User: The target is a winged helix-turn-helix domain-containing protein from Methylococcaceae, and the binder is an antibody Fv.

Target sequence: MVGHLCLDTTQQRILVYEEAFHLTSGEYKVLELLMLQTGKVVTKERIAQRLASDGEGISDNAVEIYIHRLRKRIERYGVMIRTVRGLGYLLVAAHD

Starting design: VH: EVQLVESGGGLIQPGGSLRLSCAASGLTFKKPWMHWVRQAPGKGLEWVSVLHSDGNAYYADSVKGRFTISRNNSKNTLYLQMNSLRAEDTAIYYCARERRLGFDSWGQGTLVTVSS VL: DIQMTQSPSSVSASVGDRVTITCRASQGIYSMLAWYQQKPGKAPQLLIYAASNLQSGVPPRFSGSGSGTDFTLTITSLQPEDFASYYCQQSFDATSETFGGGTKVEIK

Predicted structure:
Amino acid sequence: MVGHLCLDTTQQRILVYEEAFHLTSGEYKVLELLMLQTGKVVTKERIAQRLASDGEGISDNAVEIYIHRLRKRIERYGVMIRTVRGLGYLLVAAHD
Amino acid sequence: EVQLVESGGGLIQPGGSLRLSCAASGLTFKKPWMHWVRQAPGKGLEWVSVLHSDGNAYYADSVKGRFTISRNNSKNTLYLQMNSLRAEDTAIYYCARERRLGFDSWGQGTLVTVSS
Amino acid sequence: DIQMTQSPSSVSASVGDRVTITCRASQGIYSMLAWYQQKPGKAPQLLIYAASNLQSGVPPRFSGSGSGTDFTLTITSLQPEDFASYYCQQSFDATSETFGGGTKVEIK
């Protein structure tokens, strides 16, 4: 779907070269949201909302930790997460 | 084939204003990310401004408040409005298109000289 | 803003030499770095994107490596057409895509 990553919404997982790409529940939620909005800004607030459990807030620091971990794991598959300072993040494929 | 052509450069006194144009051809403008980059004589490249697909614009601190980037989609033209020009704004100004984390199309540049 | 520091600022080399240029970011930018070549009187041209991917039409003697803060552009066998200035640029911060100061490769 984006670079070498494929979103499998039926089984709610990410695939790399047709194999499951193992992610924690939070990592999946964040990457799914970014992939569905590829090339468009996803605000920190939207990410926090997606990560929130019922009645529990998520700090900006927690969002940044998820983004950091995802960046390290996906860049070798031609997928980058860029920072839009003061607003949020966006996902881009590094090749056609 | 994508082609970018800048125009509107010239000689201006400090405090003056100029508007640069960047005409695009060979593609339909589908709101690509467009940049202005400048290069003072004998110096390196300096990033100036970007216009994102969503219409948000961002600027280098050195030009913030004086320069405005915009586009006219019906004319496939990017603009840089430069106000309150200073001697240090003297440079060749390039427009560039960003694709996949790189500026893969550049214009030839237009020279702006700010001198009293 | 993320500062990009290139070194050396210039290098004298002969045809056939191996040339290495480095670029350091003031903070981690993962692999979101591009390299450009600029010949006198011409616009820059993209050589490498995402730290290590060759742009279409770029000869394979050019290569890029690195991630995080430290990046390298290598020309394995310098050709006459490679005498030019080279610039790195970060794209990690989508609101300020700053360039390095440049490296001029000159004939020895």
């Amino acid at each position: 779907m984006v670079g070498h990553l494929c979103l499998d919404t039926t089984q709610q997982r990410i695939l790399v070269y047709e194999e499951a790409f193992h992610l924690t529940s939070g990592e999946y939620k964040v990457l799914e949201l970014l992939m569905l909005q590829t090339g468009k800004v996803v605000t920190k607030e939207r990410i926090a909302q997606r990560l929130a459990s019922d009645g529990e807030g998520i700090s900006d620091n927690a969002v940044e930790i998820y983004i950091h971990r995802l960046r390290k794991r996906i860049e070798r598959y031609g997928v980058m997460i860029r920072t839009v300072r003061g607003l949020g993040y966006l996902l881009v494929a590094a090749h056609d | 084939e994508v082609q970018l052509v800048e125009s509107g450069g010239g000689l201006i006194q400090p405090g003056g204003s100029l508007r640069l144009s960047c005409a695009a051809s060979g593609l339909t403008f589908k709101k690509p990310w467009m940049h202005w980059v400048r290069q003072a004589p004998g110096k390196g490249l300096e990033w100036v401004s970007v216009l994102h697909s969503d219409g948000n614009a961002y600027y280098a601190d050195s030009v913030k408040g004086r320069f405005t980037i915009s586009r006219n989609n019906s004319k496939n033209t990017l603009y840089l409005q430069m106000n309150s020009l200073r001697a240090e704004d003297t440079a060749i100004y390039y427009c560039a298109r960003e694709r996949r984390l790189g500026f893969d199309s550049w214009g030839q540049g237009t020279l702006v000289t700010v001198s009293s | 803003d993320i500062q990009m520091t290139q070194s050396p600022s210039s290098v004298s080399a002969s045809v056939g030499d191996r040339v290495t240029i480095t670029c350091r970011a003031s903070q981690g930018i993962y692999s979101m770095l591009a390299w450009y070549q600029q010949k006198p009187g011409k616009a820059p041209q993209l050589l490498i994107y995402a730290a290590s991917n060759l742009q279409s039409g770029v000869p394979p003697r050019f290569s890029g490596s690195g991630s995080g803060t430290d990046f390298t552009l290598t020309i394995t066998s310098l050709q006459p057409e490679d005498f030019a200035s080279y610039y790195c640029q970060q794209s990690f911060d989508a609101t300020s895509e700053t360039f390095g100061g440049g490296t001029k490769v000159e004939i020895k």

How does this design sit on the target?

Model: The structures and binding outcomes here are all computed, not measured. Binder residues carry H: for the heavy chain or L: for the light, target residues have no prefix, and numbering runs sequentially along each chain.

CDR-L3 lies along the target strand from M80 to V84, forming backbone hydrogen bonds with T83 and reaching R85 in the following loop. R82 makes salt bridges with H:E98 and L:E97. CDR-L1 meets the helix spanning H68 to E75, while CDR-H3 reaches the target's tail, A94 to D96. This design is our first reference, and each step is made on, and compared with, the best design so far.

User: L:T95 in CDR-L3 rests against V84 and R85 and hydrogen bonds to R85. After L:T95I, does predicted binding go down?

Model: Yes, it goes down, so the reference stays. Isoleucine still touches R85 but loses the hydrogen bond and the V84 contact. Trading a hydroxyl for extra hydrocarbon seems a poor match for this polar loop.

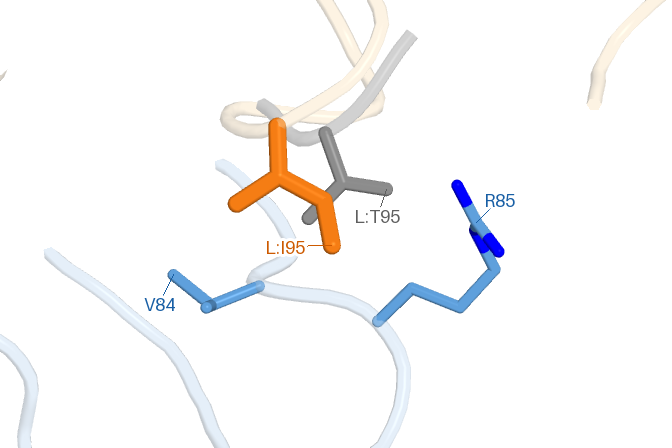
L:T95I beside V84 and R85, with the old side chain gray, the new one orange and target residues blue. In every panel, a dashed line is a polar contact in that particular model; only those that persist from model to model count as bonds in the text.

User: L:Y30 in CDR-L1 hydrogen bonds to H68 and lies against H68, R71 and K72. What would you anticipate from L:Y30P?

Model: A large decline in predicted binding, and tyrosine is kept. The variant has no reliable placement on the target. Proline probably cannot cover the helix as the ring and its hydroxyl do, and it may also distort the binder's loop.

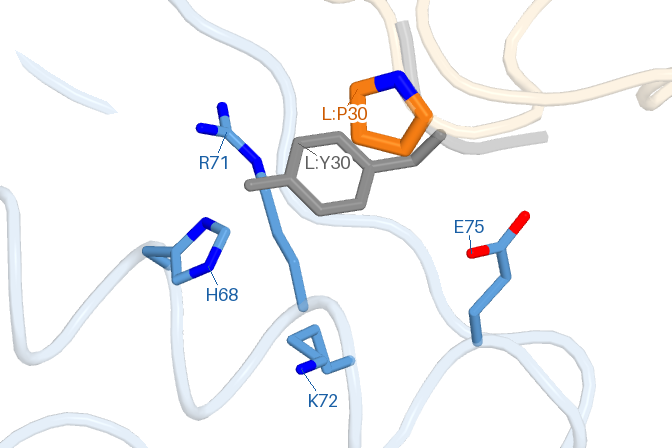
L:Y30P with target residues H68, R71, K72 and E75.

User: L:F92 in CDR-L3 contacts R71 and T83, and its backbone pairs with that of T83. What's the binding outcome of L:F92G?

Model: A steep predicted reduction, leaving the reference unchanged. The new contacts are uncertain. Glycine could in principle keep the backbone bond, but it removes a ring that bridges the target's helix and strand, and its flexibility may loosen the pairing.

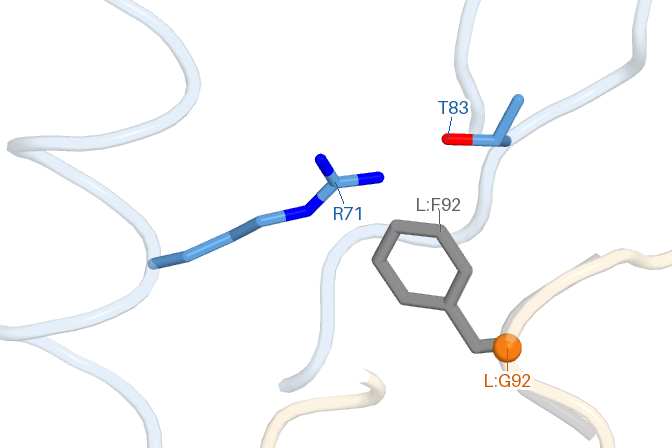
L:F92G overlaid on the reference pose, near R71 and T83.

User: Next door, L:D93 forms a salt bridge with R85. Is binding expected to drop after L:D93R?

Model: Yes, it is expected to drop sharply, so aspartate stays. No trustworthy bound arrangement emerges. Losing the acidic partner of R85 is a likely cause, and facing it with another positive charge may add repulsion, though this step cannot separate the two.

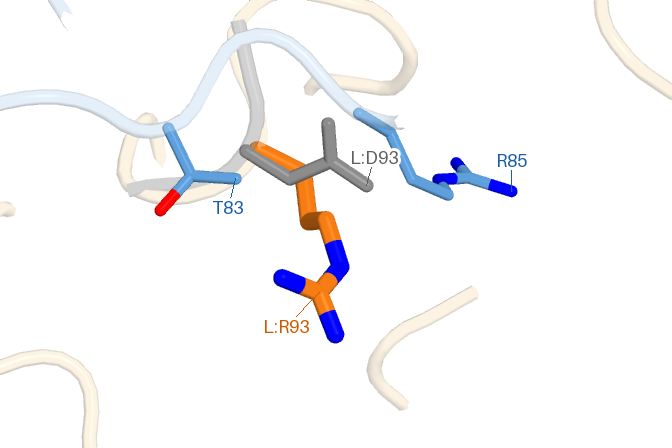
L:D93R superimposed on the reference pose, beside T83 and R85.

User: H:E98 in CDR-H3 has a salt bridge with R82. If you tried H:E98D, what would you expect?

Model: A decline in computed binding, and glutamate remains. Aspartate keeps the charge but is one carbon shorter, so it may struggle to reach R82. That is an inference, since the variant cannot be positioned with confidence.

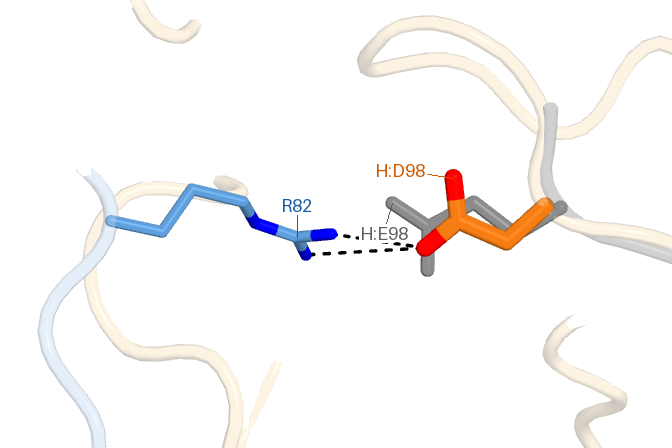
H:E98D with target residue R82.

User: L:A94 in CDR-L3 sits against R82 and shares a backbone hydrogen bond with T83. What comes of L:A94Y?

Model: A large reduction in modelled binding, so the substitution is dropped. How the variant would sit is unresolved. With the two backbones so close, there is probably too little room for a tyrosine ring.

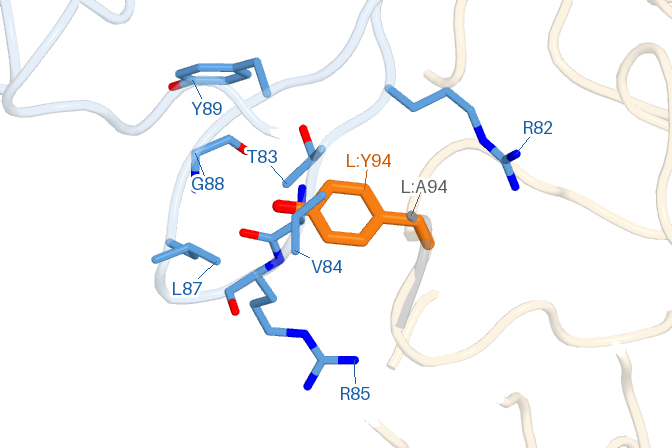
L:A94Y laid over the reference pose, among R82, T83, V84, R85, L87, G88 and Y89.

User: H:L101 in CDR-H3 nestles against M80, R82 and V92. Does H:L101Y lower predicted binding?

Model: Yes, by a wide margin, and leucine is retained. There is no dependable structure to read contacts from. Leucine seems to fit this largely nonpolar patch on the strands, where a longer, rigid ring with a polar tip may not.

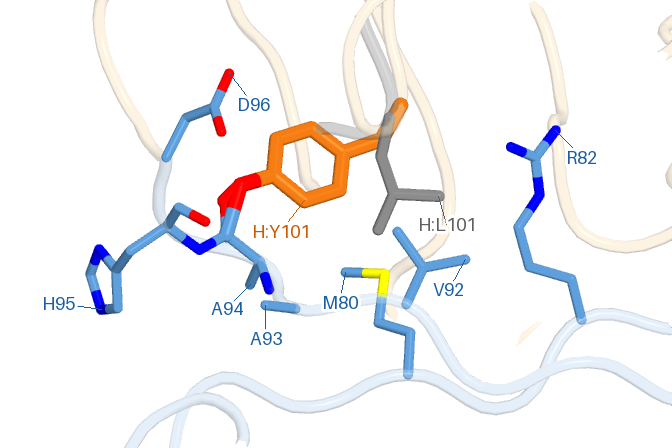
H:L101Y with M80, R82 and the target stretch from V92 to D96.

User: H:R99, also in CDR-H3, makes a salt bridge with D96. What would you anticipate for H:R99H?

Model: Essentially no change in predicted binding, so the reference keeps arginine. Histidine finds no consistent partner on the target, and elsewhere L:T95 stops packing against R85. This salt bridge appears dispensable, perhaps because H:R100 also pairs with D96.

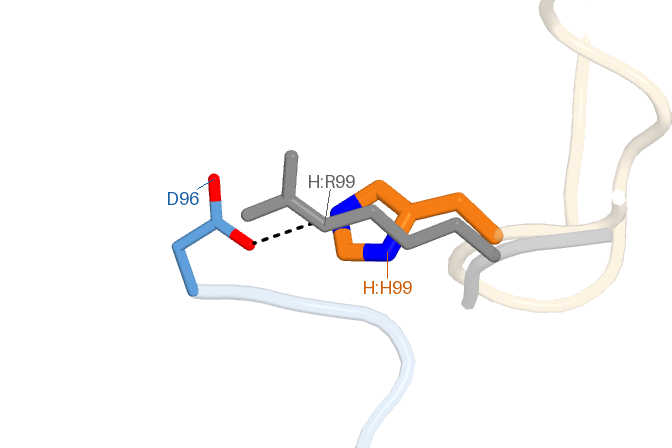
H:R99H with target residue D96.

User: Back to L:T95, which touches V84 and R85 and hydrogen bonds to the latter. What's the outcome of L:T95S?

Model: A predicted improvement, and this becomes the reference. Serine gives up threonine's packing and hydrogen bonds to the backbone of R85, while H:Y58 in CDR-H2 gains a contact with V84. Taken with the isoleucine result, this suggests that a small side chain with a hydroxyl suits the spot. Shedding the methyl group may let the surfaces settle together differently.

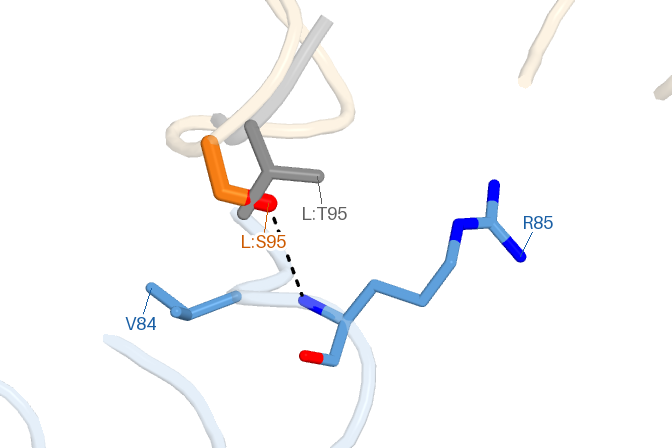
L:T95S beside target residues V84 and R85.

User: H:W33 in CDR-H1 leans on R82 and L90. If you tried H:W33H on the new reference, what would you expect?

Model: A severe decline in computed binding, so histidine is not adopted. The variant's position on the target is unclear. A small, polar ring is plausibly a poor partner for the hydrocarbon side chain of L90.

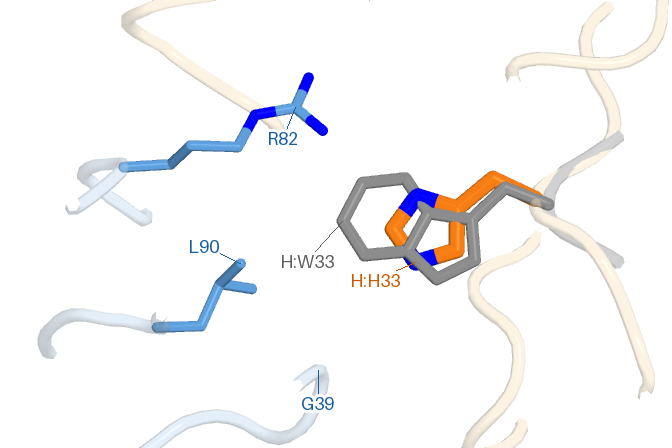
H:W33H overlaid on the reference pose, with G39, R82 and L90.

User: L:N53 in CDR-L2 only grazes the target's H95. What does L:N53L do for binding?

Model: No meaningful shift is predicted, and asparagine stays. Leucine makes fuller contact with H95, but L:S95 loses its hydrogen bond to the R85 backbone. The two may offset each other, or extra contact with the tail may simply be worth little.

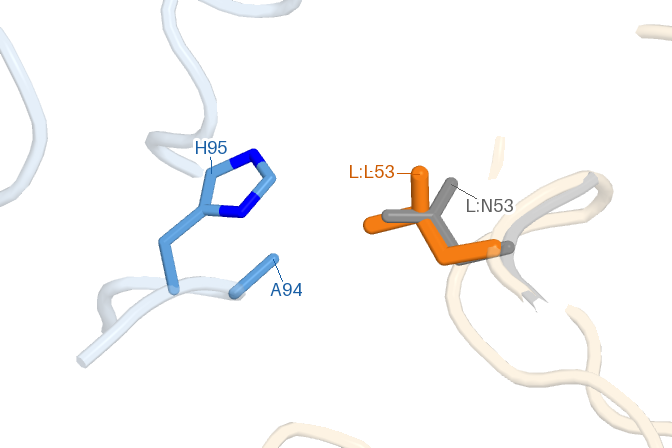
L:N53L near target residues A94 and H95.

User: The reference still has H:W33 against R82 and L90. After H:W33F, does predicted binding go down?

Model: No, it goes up instead, and H:W33F joins L:T95S in the reference. Phenylalanine keeps the L90 contact and no longer packs against R82, so the contacts alone don't explain the gain. Since histidine does so poorly, being smaller than tryptophan is not enough. A compact, nonpolar ring may be what fits beside L90.

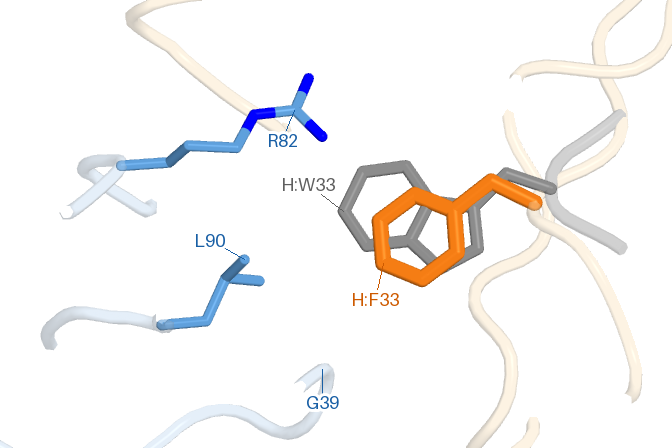
H:W33F with target residues G39, R82 and L90.

User: L:E97 in CDR-L3 provides the other salt bridge to R82. What would you anticipate from L:E97L?

Model: Essentially no change in modelled binding, so it is not carried forward. Leucine only brushes R82. Elsewhere, L:A94 gains contact with L90, and the framework residue L:D1 loses its salt bridge to R85. The charge at L:E97 seems optional, possibly because H:E98 is still available to R82 or because the new packing compensates.

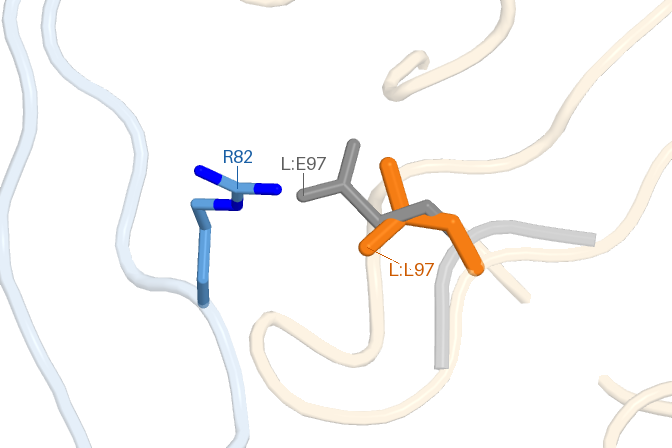
L:E97L beside target residue R82.

User: Returning to L:D93 and its salt bridge with R85, what's the binding outcome of L:D93S?

Model: A large predicted reduction, and aspartate again stays. This variant cannot be placed reliably either. Serine adds neither bulk nor positive charge, yet it fares badly as arginine does, which points to the missing carboxylate as the shared problem.

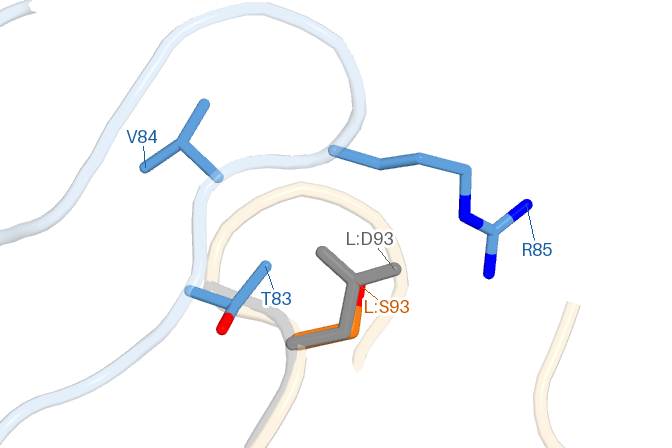
L:D93S superimposed on the reference pose, near T83, V84 and R85.

User: H:R100 in CDR-H3 runs along the target's A94, H95 and D96, with a salt bridge to D96. Is binding expected to fall with H:R100P?

Model: Yes, it is expected to fall, and the reference holds. Proline touches V92 instead, and L:Y49 picks up a contact with H95. These apparently do not replace arginine's reach and charge, and proline may also constrain the loop.

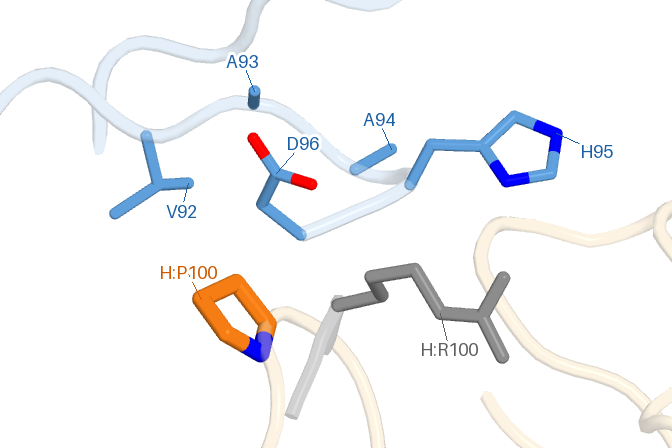
H:R100P along the target stretch from V92 to D96.

User: Which design is best overall?

Model: The one carrying H:W33F and L:T95S. It is predicted to bind far better than the starting design, with moderate confidence in the modelled interface.

Final design: VH: EVQLVESGGGLIQPGGSLRLSCAASGLTFKKPFMHWVRQAPGKGLEWVSVLHSDGNAYYADSVKGRFTISRNNSKNTLYLQMNSLRAEDTAIYYCARERRLGFDSWGQGTLVTVSS VL: DIQMTQSPSSVSASVGDRVTITCRASQGIYSMLAWYQQKPGKAPQLLIYAASNLQSGVPPRFSGSGSGTDFTLTITSLQPEDFASYYCQQSFDASSETFGGGTKVEIK

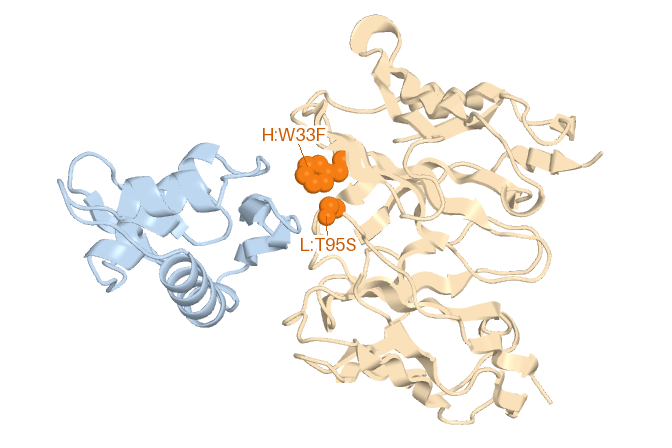
The whole final complex, with the target pale blue, the binder pale orange and the side chains changed by H:W33F and L:T95S as orange spheres.

User: What does this target want from a binder?

Model: The predictions favor a binder that pairs its CDR-L3 backbone with T83 and offers acids to the arginines nearby: aspartate at L:D93 for R85, and the full length of glutamate at H:E98 for R82. They favor aromatic rings at L:Y30 and L:F92 against the helix, a small residue at L:A94, and leucine at H:L101 over M80 and V92. Along the tail, they prefer arginine to proline at H:R100.

The predicted gains come from modest trimming, with a nonpolar ring at H:F33 beside L90 and a small polar side chain at L:S95. That serine's hydrogen bond is not evident in the final model, so its size may matter more than the bond. H:R99, L:N53 and L:E97 each tolerate the one substitution tried, without benefit, so a salt bridge or an added contact is not automatically valuable.

The predictions argue against removing the charge at L:D93, shortening H:E98, putting a polar ring at H:F33, adding bulk at L:A94, L:S95 or H:L101, and replacing the large contacting side chains with proline or glycine.